Fitting a nanobody to R-phycoerythrin subunit beta

A protein surface that mixes nonpolar and charged side chains poses a chemical problem: a binder gains by shielding the nonpolar groups from water, but pays for each charge it buries without a partner. The largely helical site on R-phycoerythrin subunit beta (cpeB) from Prochlorococcus marinus subsp. pastoris posed this problem for a 119-residue nanobody. All structures and binding outcomes here were predicted by computation, and none was measured.

Target sequence: MTVSKSNQILSNDRDLENISNKNIEDIKEFINTANSRLDAIDSITNNSHAIAADAVTAMICENQDSVNTKISLDTTNKMSVCLRDGEIILRIVSYLLISDDESVLSKNCLKDLKNTYLALGVPLKNAIRVFELMRDATISDLKSTVNSMKGEKEFLSDLISNTEFQFERIINLLR

Starting nanobody: QLQLVESGGGLVQPGGSLRLSCEASGSTFSSYTMAWYRQAPGKQRELVAFIVDGGGTHYADSVKGRFTISRDNAKNTVYLQMNSLRPEDTAIYYCAAATWENYELFVHWGKGTPVTVSS

Structure prediction before any mutation:
């Protein structure tokens, strides 16, 4: 580091005692933006059962053509696996949106998901559709949570893009 | 047990509008996915639209842009606004409600309300 950079650092240290109201407002804005981003992501975790349950039900409704037919016990048992896994996947996605630590995907053994579903008789097409519906619902939840927030909303575009990216990776495990 | 009662069906001319209602009784339906199905004579029952608990909606391709599903959880009621009606929309319209409880899916059906679109 050059002598001129050392002098700049010492000058900035002295300026801490003379922080203006504008500088304080800039720091508050930064903190409020970070808190707002975390609140949006936390909503996904808090709503994980509802998001997953809605997605599985929606997929079933899309495929239900028969009059007065109750969904069979076998279909319910198979798709309840997707509900349980969907809740876990939403927690994993929330973690990835916060930390960007992709090692969690390997440690949670999601690579075996396709073979597990084949062994359990879960139709892969239906599971893929559930995860697509979960992705869409998660993005809608993020938009709704951020909608009324003040300040910079640039993080919403990042959250949406990252959410789409993480869900596409997970869905590709079933392809 | 959840009971579903459809209303608002009837006879309407092509291009007209109808609003169907489905009122739930016996329990709240705030955790339910609500759907409208229809069955024309001689045809299989088909999905028209659904709305999940979280507010997301889906429409069959044949009704997109003409029909709107909505819900009022305070009134335990789901609605289907049907605009620009066509003769091929003629059917018995059924309300359905589905929810997950302890990882088991429960589905309830209404008795249906007839809609006829003809001049």
């Amino acid at each position: 580091m050059t002598v001129s950079k050392s002098n700049q650092i010492l000058s900035n240290d002295r300026d801490l005692e003379n922080i203006s109201n504008k500088n304080i407002e800039d720091i508050k804005e930064f903190i409020n933006t970070a808190n707002s981003r975390l609140d949006a992501i936390d909503s996904i975790t808090n709503n994980s059962h509802a998001i997953a349950a809605d997605a599985v039900t929606a997929m079933i409704c899309e495929n239900q053509d028969s009059v007065n037919t109750k969904i069979s016990l076998d279909t319910t048992n198979k798709m309840s696996v997707c509900l349980r896994d969907g809740e876990i996947i939403l927690r994993i996605v929330s973690y990835l949106l916060i930390s960007d630590d992709e090692s969690v995907l390997s440690k949670n053994c999601l690579k075996d998901l396709k073979n597990t579903y084949l062994a359990l008789g879960v139709p892969l097409k239906n599971a893929i559709r559930v995860f697509e519906l979960m992705r869409d619902a998660t993005i809608s939840d993020l938009k709704s949570t951020v909608n009324s927030m003040k300040g910079e909303k640039e993080f919403l575009s990042d959250l949406i893009s990252n959410t789409e990216f993480q869900f596409e990776r997970i869905i590709n495990l079933l392809r | 047990q959840l009971q579903l009662v459809e209303s608002g069906g009837g006879l309407v001319q092509p291009g007209g509008s109808l609003r169907l209602s489905c009122e739930a009784s016996g329990s709240t339906f705030s955790s339910y996915t609500m759907a409208w199905y229809r069955q024309a004579p001689g045809k299989q029952r088909e999905l028209v639209a659904f709305i999940v608990d979280g507010g997301g909606t889906h429409y069959a391709d044949s009704v997109k842009g003409r029909f709107t599903i909505s819900r009022d959880n305070a009134k335990n009621t789901v609605y289907l606004q049907m605009n620009s009606l066509r003769p091929e929309d003629t059917a018995i319209y059924y309300c359905a409600a589905a929810t997950w409880e302890n990882y088991e899916l429960f589905v309830h059906w209404g008795k249906g309300t007839p809609v006829t679109v003809s001049s």

Residues are numbered sequentially along each chain, not by an antibody scheme. Each trial made one or more swaps in the parent sequence, meaning the best design up to that point, and was compared with it.

1. Binder A98, in CDR3, only grazed target T57 and was swapped for aspartate. The prediction for A98->D was a large setback. No bound arrangement could be modelled reliably, so contacts offered no explanation, although the cost of burying a carboxylate was a plausible cause. The swap was dropped.

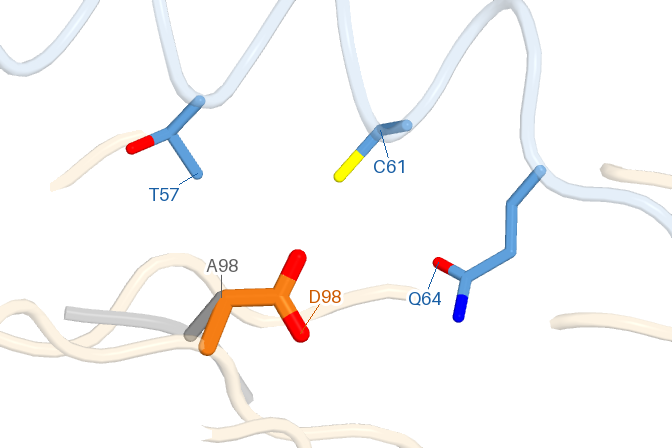
A98->D near target T57, C61 and Q64, with the old side chain gray, the new one orange and target residues blue. Throughout, dashed lines are the polar contacts of just the one model drawn; the discussion ignores those that don't recur across predictions.

2. T33->Y enlarged a CDR1 residue that rested against target T57. Placed in the parent sequence, it seemed inconsequential for predicted binding. The tyrosine kept that contact and hydrogen-bonded to target D54, but binder V52 lost its contact with D54, and binder Y37 its bond to the backbone of target C61. Gains and losses may have cancelled, and T33 stayed.

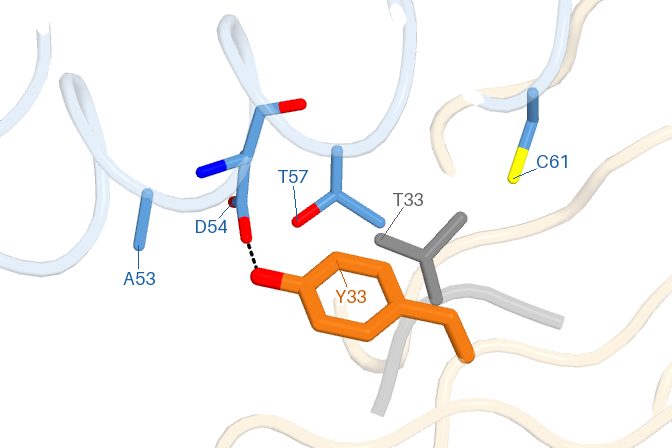
T33->Y beside target D54, T57 and C61.

3. A98->L lengthened the binder side chain that just reached target T57. The change increased the nanobody's predicted affinity. Leucine lay against both T57 and C61 of the target, probably filling space that alanine left empty without bringing in a charge as aspartate had. L98 entered the parent sequence.

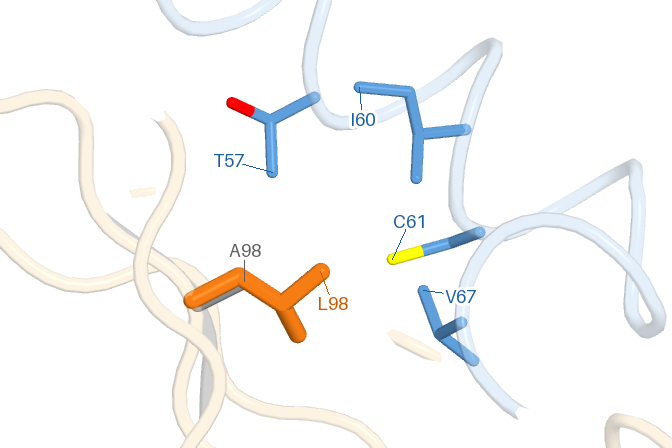
A98->L among target T57, I60, C61 and V67.

4. F50->M/D53->Y altered CDR2, where F50 covered target A58, C61 and E62, and D53 sat near the like charge of target D54. According to the prediction, the pair made the binder worse at holding the target. Y53 met target A50 and bonded through its backbone to D54, but M50 missed E62, and binder L98 parted from C61. Looser packing may have outweighed the relief from repulsion. Neither swap was kept.

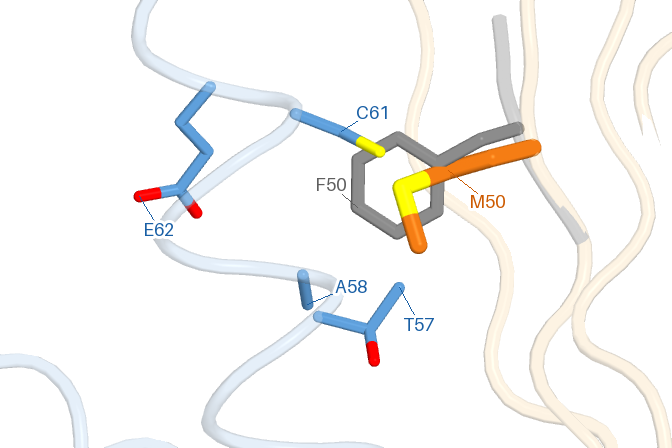
F50->M near target A58, C61 and E62.

5. F50->M/D53->L again replaced the binder's ring over target A58, C61 and E62 and its acid beside target D54. With these swaps, predicted affinity stayed about where it was. M50 still missed E62, while L53 contacted both A50 and D54 of the target. Leucine apparently suited this methionine background better than tyrosine had, but the parent sequence was unchanged.

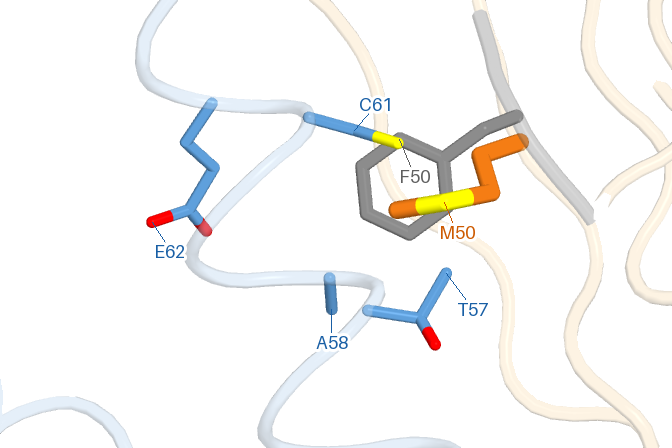
F50->M with target T57, A58, C61 and E62.

6. A35->L/F50->Y enlarged a CDR1 alanine that had no steady target contact and added a hydroxyl to the ring over target A58, C61 and E62. In sum, the pair was a predicted setback. L35 scarcely reached C61 and Y50 lost E62, while binder W100 and L105 both left target I60. Either swap might have nudged CDR3 out of place, and both were discarded.

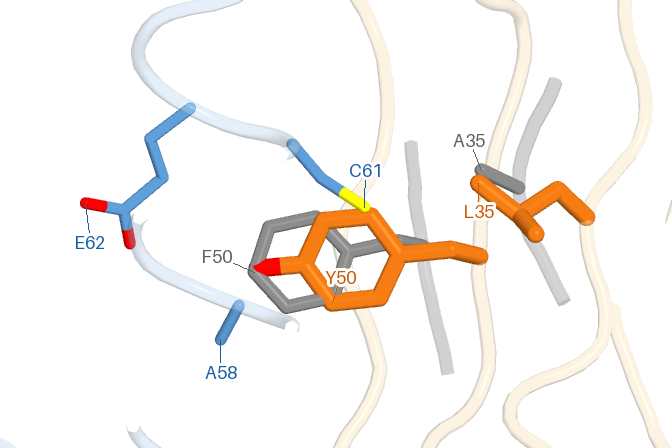
A35->L/F50->Y beside target A58, C61 and E62.

7. F50->W/N102->G broadened the binder's ring over target A58, C61 and E62 and removed a CDR3 side chain that had no lasting target partner. In the parent sequence, the pair appeared highly favorable to predicted binding. W50 kept the old contacts, reached target L133 and hydrogen-bonded to E62, while G102 brushed target H49 and L83. An indole offers both a wide face and an NH donor, which probably suited this patch, though glycine may also have eased the loop's shape. Their shares could not be separated, and both were carried forward.

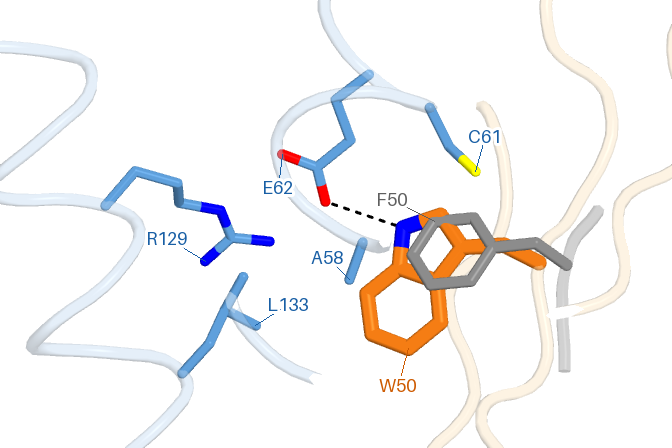
F50->W among target A58, C61, E62 and L133.

8. D53->Y replaced a binder aspartate that now only skimmed target D54. The change did not appreciably alter predicted affinity. Y53 bonded to D54 through its backbone, suggesting that the ring itself added little. D53 remained.

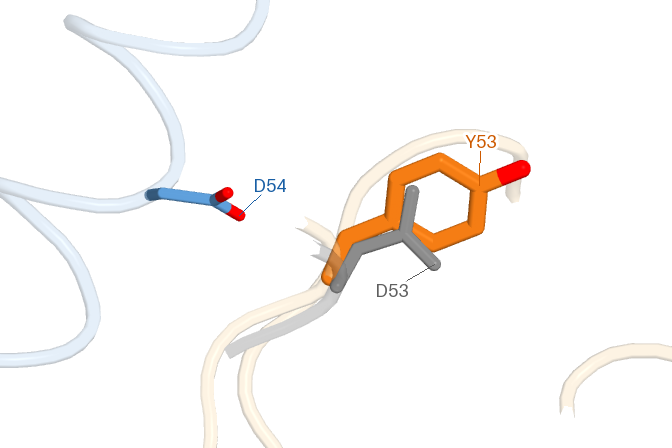
D53->Y next to target D54.

9. T33->E/E104->Y changed binder T33, which touched and hydrogen-bonded to target T57, and CDR3 residue E104, which lightly met target T76. By the prediction, the pair made the binder far worse at holding the target. No dependable model of the complex emerged. Repulsion between glutamate and nearby target D54 was conceivable, but the loss could not be assigned to either swap, and both were dropped.

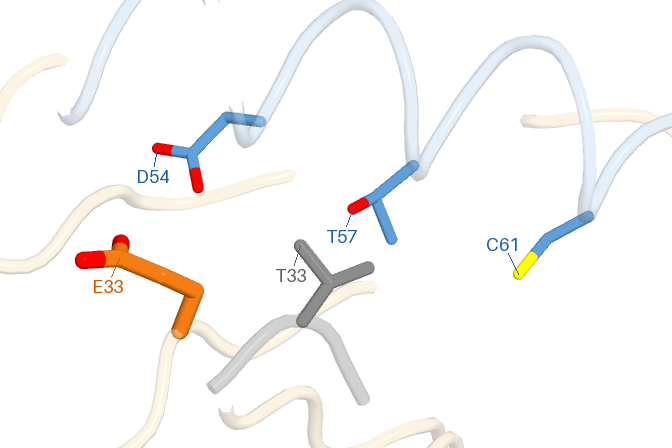
T33->E near target D54, T57 and C61.

10. D53->E/L98->E lengthened the binder acid that skimmed target D54 and replaced the leucine nestled against target T57, I60 and C61. With this pair, predicted affinity fell sharply. E53 brought its charge close to D54, E98 retained only T57, and binder W50 lost its packing against target C61 and E62. Repulsion may have contributed, while the resemblance to A98->D suggested that position 98 tolerated acids poorly. The parent sequence stood.

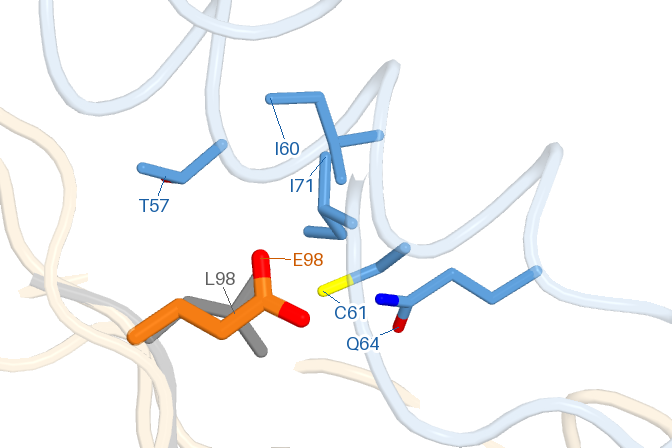
L98->E among target T57, I60 and C61.

11. D53->T/G56->L changed two CDR2 residues, the aspartate at the edge of target D54 and a glycine without steady target contact. The computed result was an improvement. T53 lay against D54 and hydrogen-bonded to it through both side chain and backbone, while L56 reached target D136 and A137. A hydroxyl facing the carboxylate and a wider contact area could each have helped. Both joined the parent sequence.

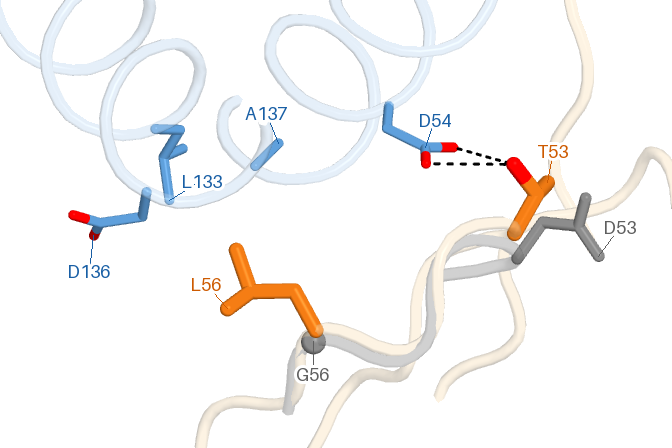
D53->T/G56->L with target D54, D136 and A137.

12. T33->D/V107->W replaced the binder threonine against target T57 and a CDR3 valine against target I71. Together they seemed to matter little for predicted binding. W107 spread across target I60, S66, V67 and I71, while D33 hydrogen-bonded to T57 but approached the like charge of target D54. Added packing may have offset repulsion, or both effects may have been small. Neither was retained.

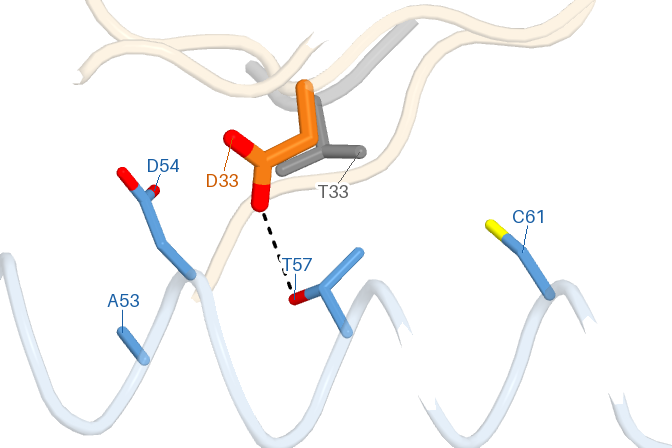
T33->D beside target A53, D54 and T57.

13. T53->S/Y103->S trimmed the binder threonine bonded to target D54 and the CDR3 tyrosine lying on target S80, L83 and R84. According to the prediction, the binder became no better or worse at holding the target. S53 preserved the hydrogen bonds to D54, whereas S103 made only glancing contact with target T76 and S80. The hydroxyl at 53 thus appeared sufficient and the ring at 103 dispensable, but the parent sequence was left as it was.

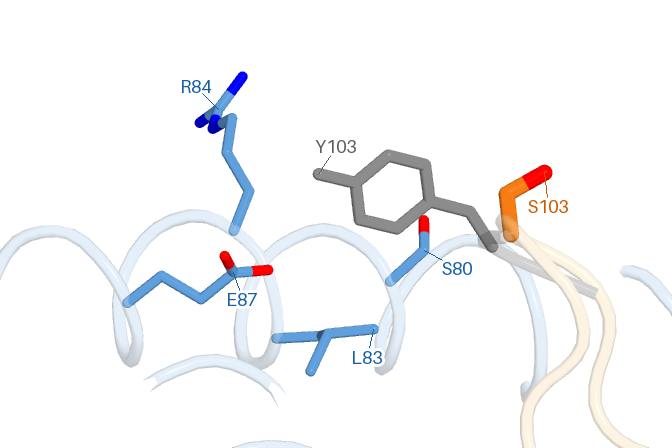
Y103->S near target S80, L83, R84 and E87.

14. H58->N/V107->E exchanged a CDR2 histidine resting on target E62 and the binder valine touching target I71. With these swaps, predicted affinity rose slightly. N58 hydrogen-bonded to E62, and E107 lay along target K70 and I71, bonding to the backbone of I71. Either bond, or attraction to the lysine, might have supplied the small gain. Both were kept.

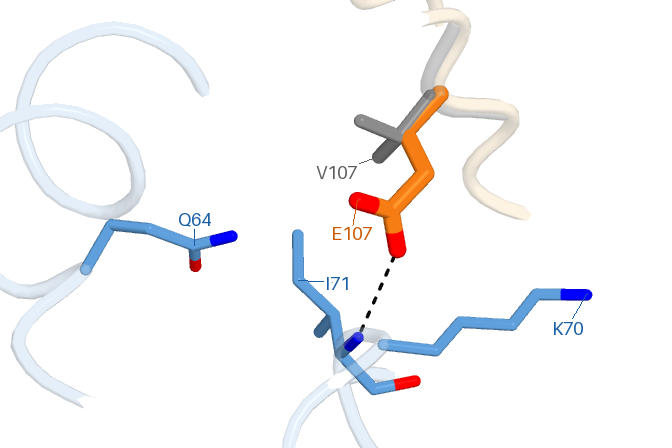
V107->E with target Q64, K70 and I71.

The best design overall came from trial 14. It carried F50->W/D53->T/G56->L/H58->N/A98->L/N102->G/V107->E, had a confidently modelled interface, and was predicted to bind far better than the starting nanobody.

Final sequence: QLQLVESGGGLVQPGGSLRLSCEASGSTFSSYTMAWYRQAPGKQRELVAWIVTGGLTNYADSVKGRFTISRDNAKNTVYLQMNSLRPEDTAIYYCAALTWEGYELFEHWGKGTPVTVSS

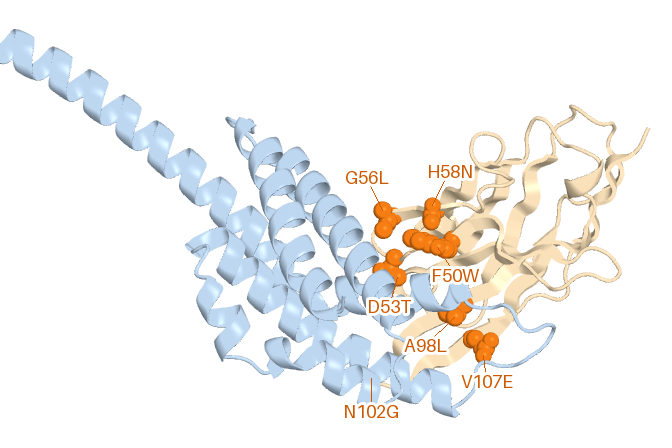
The final complex, with the target pale blue, the binder pale orange and side chains that differ from the start as orange spheres.

The predictions favored a binder that covered the target helix from T57 to E62 with well-fitted nonpolar surface. Leucine at binder position 98 had the clearest support, since it helped on its own. Tryptophan at 50, tested together with glycine at 102, combined broad packing with a bond to target E62. Binder Y37, W100 and L105 also carried the modelled interface, around target C61, L83 and I60 respectively, but were never varied.

Around this core, the favored designs offered a small hydroxyl side chain at binder position 53 for target D54, leucine at 56 for target D136 and A137, and, for a slight gain, an amide at 58 for target E62 with glutamate at 107 beside target K70. These preferences all rested on paired swaps. The predictions argued most strongly against an acid at binder position 98, and more tentatively against glutamate near target D54 or methionine or tyrosine at binder position 50. Large rings at binder positions 33 and 107 added contacts without a net predicted gain in the variants tried, so extra contact alone was a poor guide to improvement.